# Designing a minibinder against a Lactiplantibacillus bacteriocin immunity protein

The target is a bacteriocin immunity protein from Lactiplantibacillus.

Target sequence: MTDNEETTLKATLMQQMSAAYDDPKVMADPELKAILVTAATGLNSDDQTYTAVVSELSHSISEYYVGHGHHKVPESFSAIYHQIQADVEAGKLDDSVLRQQEWSGLMFGPIMF

Starting binder sequence: SLRRLRELAREVLAAPDSEKEARAERLIRAARRAGVQGELEEWIGMMERDKSPPAIRLLTKIFLDEVEEAERRQ

All structures and changes in binding described here are computed predictions, not measurements.

## The helix 3 contact with target T41 and N44

Round 1 makes the binder edits M46→F and R49→K, and predicted affinity increases. Like the methionine, F46 rests against target T41 and N44, while position 49 trades a glancing contact with N44 for one with target D46. A rigid ring may cover this surface better than a flexible chain, although the contacts do not separate the two edits. Both are carried forward.

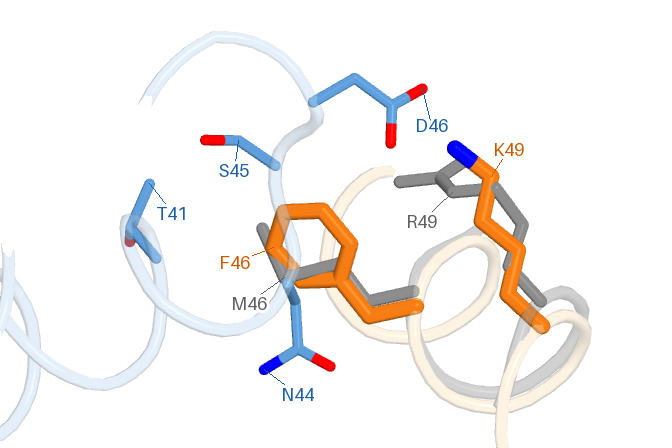
M46→F and R49→K beside target T41, N44 and D46, with old side chains in gray, new ones in orange and target residues in blue. Each close-up shows one of several predicted models, with close polar atoms joined by dashes; the text follows the consensus of the predictions, so the two can differ.

## The surfaces around target M14 and N44

Round 2 combines F46→Y with L58→Y and greatly underperforms the best design so far in silico. Y46 keeps target N44 but loses T41. On helix 4, L58 lies against target M14, M17 and S18; tyrosine also reaches A40 and hydrogen-bonds to the L36 backbone. Binder A55 loses target M14, suggesting that the ring displaces its neighbors, but either edit could be responsible.

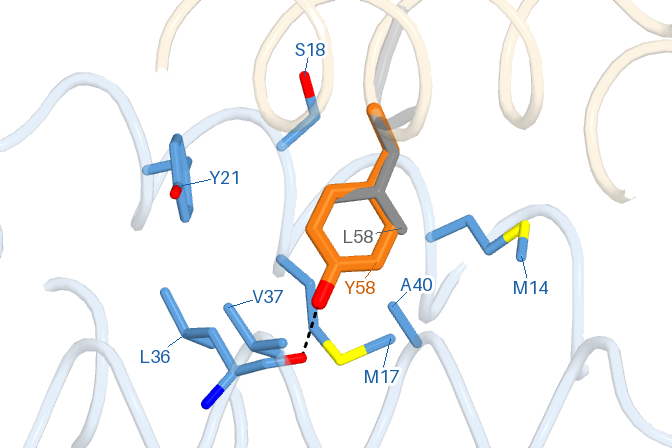
L58→Y among target M14, M17, S18, L36 and A40.

With L58→Q alone, in round 3, predicted affinity decreases sharply. Glutamine keeps target M14, touches A40 and hydrogen-bonds to N44, but gives up M17 and S18. Binder K61 also loses a hydrogen bond to target S18. A polar amide is probably a poor substitute for leucine beside the target's methionines.

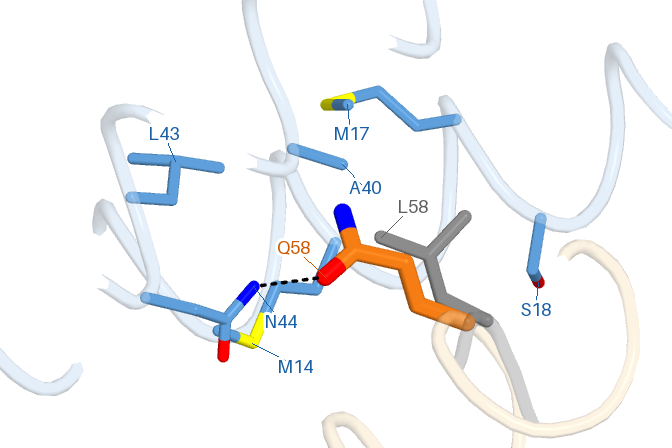
L58→Q with target M14, M17, S18, A40 and N44.

Round 4 introduces F46→R and M47→K, which fall far behind in silico. Arginine only grazes target N44, where phenylalanine covered both T41 and N44, and binder L59 loses N44 too. Position 47 has no stable target contact before or after, making the lost ring the likelier cause, though not an isolated one.

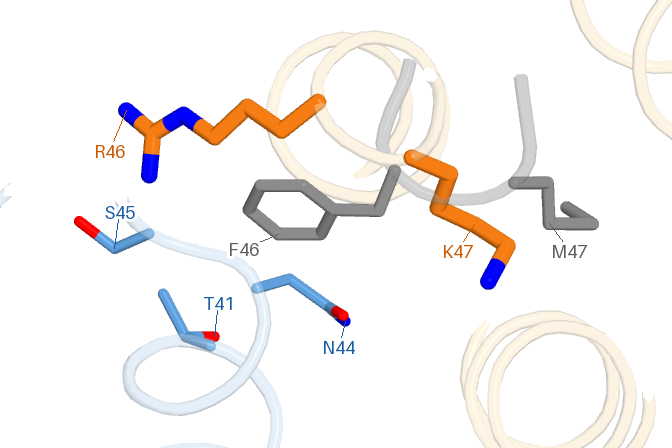
F46→R and M47→K near target T41 and N44.

In round 5, F46→W and R57→I bring a large decrease in predicted affinity. Tryptophan retains the contacts with target T41 and N44. Isoleucine cannot reproduce the hydrogen bond from binder R57 to target Q15 and merely brushes S18. The cost may come from that missing bond, the bulkier ring, or both.

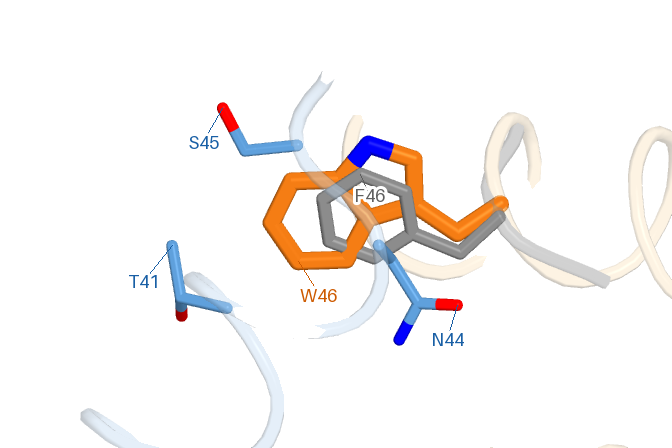
F46→W against target T41 and N44.

Round 6 pairs A55→V with L58→W, and the variant underperforms by a wide margin in silico. Valine stays on target M14, and tryptophan adds Y21, L36 and A40 to leucine's contacts. Elsewhere, binder F46 loses target T41, binder P54 moves from A11 to Q15, and binder R57 loses its bond to Q15. The added bulk may keep the helices from seating as before.

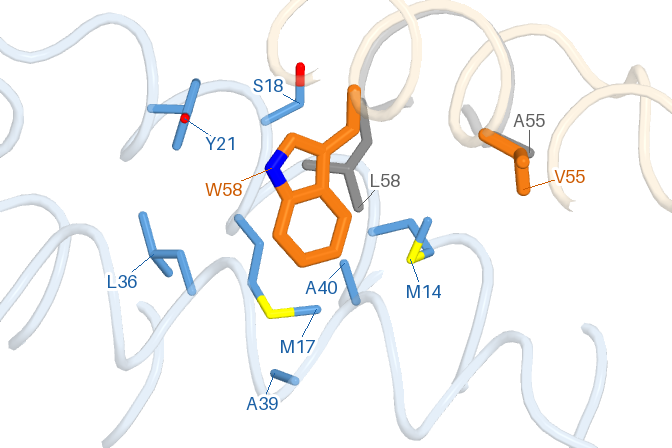
L58→W and A55→V with target M14, M17, S18, Y21, L36 and A40.

## The polar edge at target K33

Round 7 tests D65→W, and predicted affinity decreases steeply. The aspartate lies against target Y21 and M27 and forms a salt bridge with K33. Tryptophan touches M27 and K33 but has no charge to pair with the lysine. It also leaves Y21, as does binder K61. This edge appears to suit a small acid better than a large hydrophobic ring.

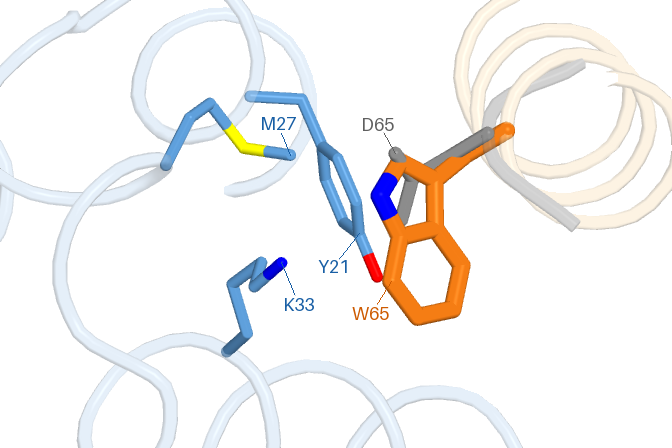
D65→W beside target Y21, M27 and K33.

## Helix 4 and its neighbors across the target face

The edits in round 8 are D50→E and A55→F, and the result greatly underperforms in silico. Originally, the binder's loop residue D50 skims target M14 and A55 sits against it. The variant cannot be placed on the target with confidence, so its contacts offer no explanation. Crowding by phenylalanine in alanine's place is only a possibility.

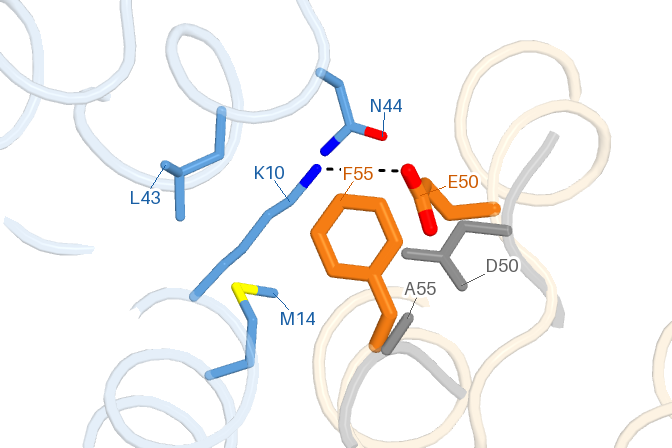
A55→F and D50→E near target K10, M14, L43 and N44.

Round 9 makes L58→F alone, with a large decrease in predicted affinity. The ring keeps target M14, M17 and S18 and adds Y21, L36 and A40. As in the tyrosine variant, however, binder A55 loses target M14 and binder K61 no longer lies against S18. Together with the glutamine result, this suggests that the site needs both leucine's hydrophobicity and its size or shape.

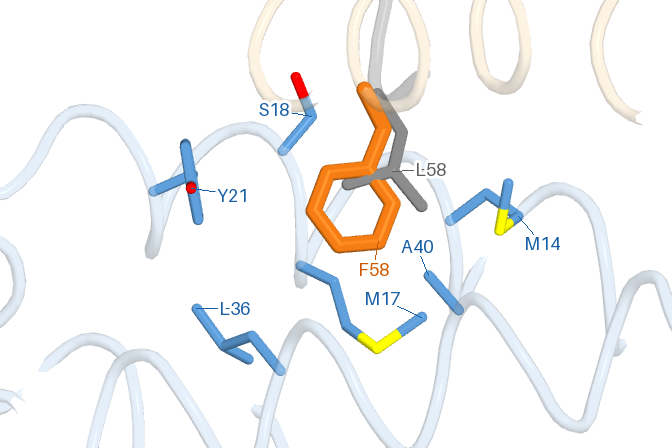
L58→F among target M14, M17, S18, Y21, L36 and A40.

In round 10, L59→K falls well short of the best design so far in silico. Leucine rests on target N44, whereas lysine hydrogen-bonds to it. Binder K49 gains a bond to the N44 backbone, and binder W43 loses target V37. These changes do not clearly explain the result, though a long, charged side chain may be costly to confine here.

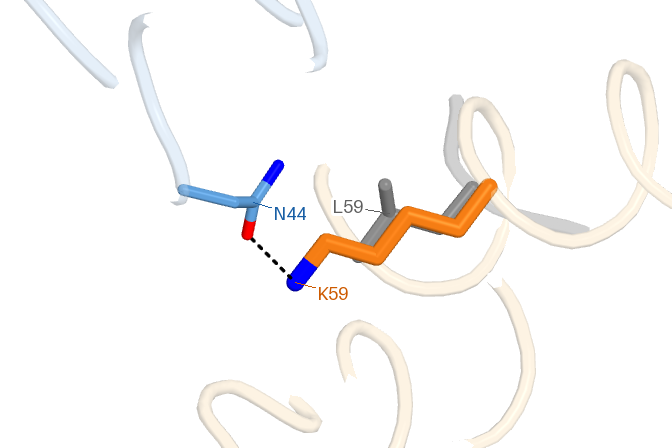
L59→K next to target N44.

Round 11 combines F46→T and I62→V, and predicted affinity decreases greatly. Both edits shrink side chains that meet the target: F46 at T41 and N44, and I62 at Y21. Reduced hydrophobic coverage is a plausible cause, but the modelled binding pose is too uncertain to show it.

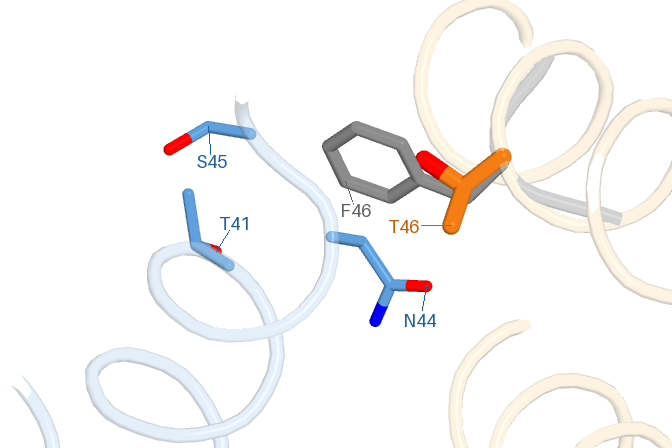
F46→T near target T41 and N44, with the variant laid onto the earlier design's pose.

F46→L and K61→Q, made together in round 12, strongly underperform in silico. Leucine keeps target N44 but exchanges T41 for S45, and binder W43 loses target A40. Glutamine preserves lysine's hydrogen bonds to target S18 and its contact with Y21, but the salt bridge to D22 becomes a neutral hydrogen bond. Binder R57 leaves target Q15 and pairs with D22 instead. Neither edit can be singled out.

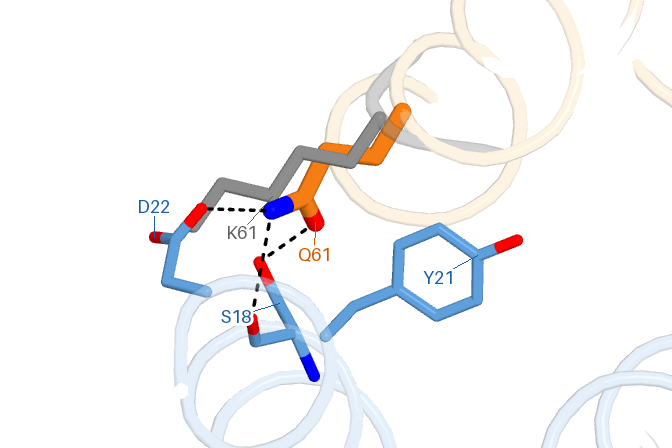
K61→Q with target S18, Y21 and D22.

## The contacts around target N44 and Q15

Round 13 makes L59→N, which outperforms the best design so far in silico. Asparagine replaces leucine's nonpolar contact with a hydrogen bond to target N44, and binder K49 bonds to the N44 backbone. Binder W43 loses target V37, while the backbone of binder L58 takes over a hydrogen bond to target S18 from binder K61.

The K59 variant also made both bonds to N44, so those alone cannot explain the gain. A short, neutral amide may supply its bond without the cost of confining a flexible, charged chain. N59 is carried forward.

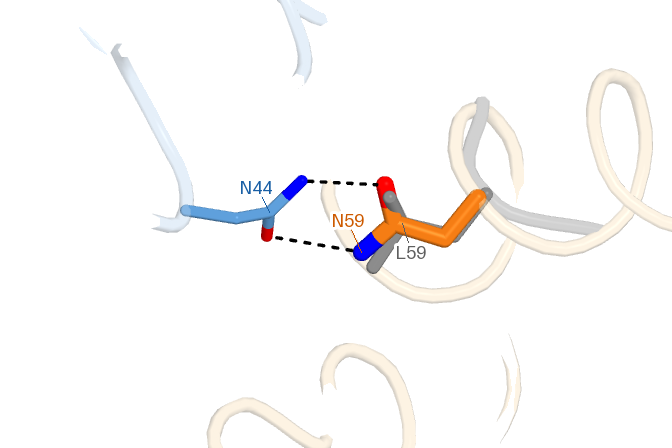
L59→N next to target N44.

With F46→E and R57→I in round 14, predicted affinity decreases sharply. Glutamate makes no lasting target contact where the ring covered T41 and N44, and isoleucine again forfeits the bond to Q15. The binder shifts, bringing its E48 near the like-charged target D22, while its K49 loses both the N44 backbone bond and a salt bridge to target D46. Either edit could drive this rearrangement.

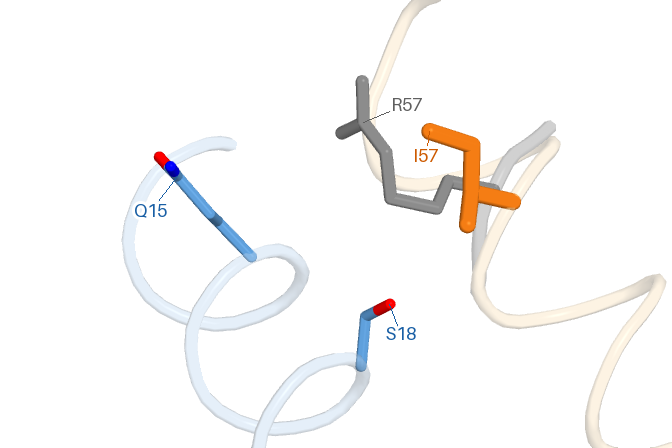
R57→I near target Q15 and S18.

Round 15 pairs F46→T with N59→V and heavily underperforms in silico. Threonine reaches target N44 but not T41, and valine only grazes N44, having no polar side-chain group to bond with it. Binder K49 again loses its links to target N44 and D46. The contacts around N44 seem to weaken together, although each edit's share is unknown.

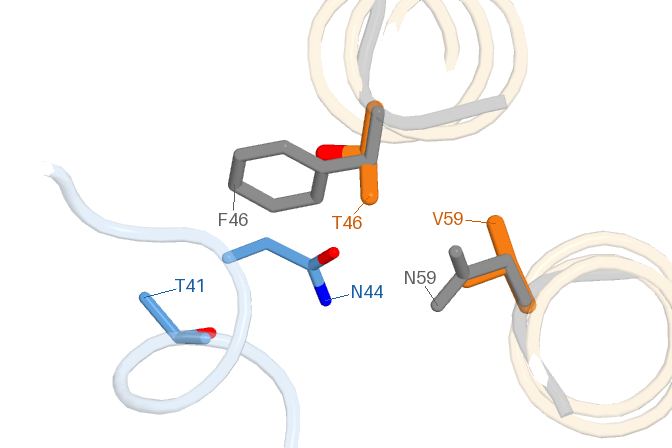
F46→T and N59→V beside target T41 and N44.

In round 16, A55→L decreases predicted affinity, though less severely than the other rejected edits. Leucine keeps alanine's contact with target M14 and extends to N44, while binder P54 gains M14 and binder L58 gains A40. These added contacts do not explain the decline. Limited room at position 55 would be consistent with this result and with the valine and phenylalanine variants.

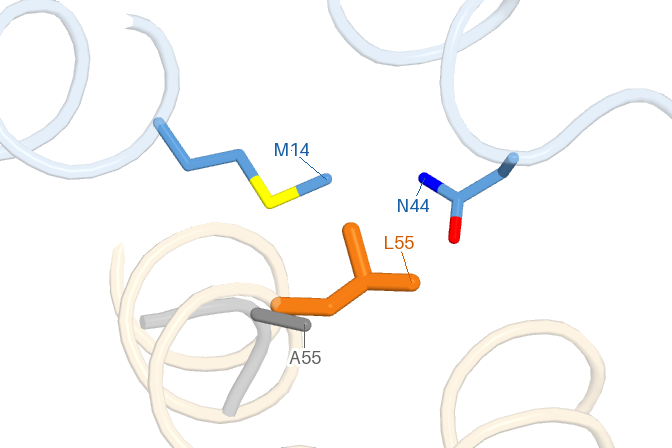
A55→L with target M14 and N44.

## The interface as a whole

The best design overall comes from round 13 and carries M46→F, R49→K and L59→N. It greatly outperforms the starting binder in silico, and its interface is predicted with confidence.

Final binder sequence: SLRRLRELAREVLAAPDSEKEARAERLIRAARRAGVQGELEEWIGFMEKDKSPPAIRLNTKIFLDEVEEAERRQ

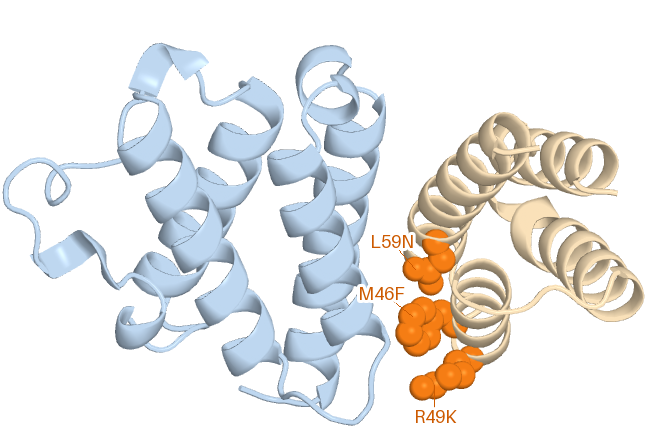
The whole final complex, with the target in pale blue, the binder in pale orange and the side chains that differ from the start as orange spheres.

The predictions favor a compact hydrophobic center, with binder L58 on target M14 and M17 and a small A55 against M14. Binder P54, W43 and I62 flank it at target A11, A40 and Y21, respectively, though none was varied alone. Phenylalanine is favored at binder position 46, across target T41 and N44, with the caveat that every edit there came with another.

Around this center, the predictions favor well-matched polar side chains. Binder N59 offers a short, neutral hydrogen-bonding partner for target N44, and the acidic binder D65 pairs with target K33. Basic binder residues complete the rim, with K49 at target N44 and D46, R57 at Q15 and K61 at D22, although their individual contributions were not isolated.

The predictions argue against aromatic rings or glutamine at binder position 58, added bulk at 55, lysine at 59 and tryptophan in place of the acid at 65. On this target, they favor side chains of fitting size and polarity over those that simply touch more of the surface.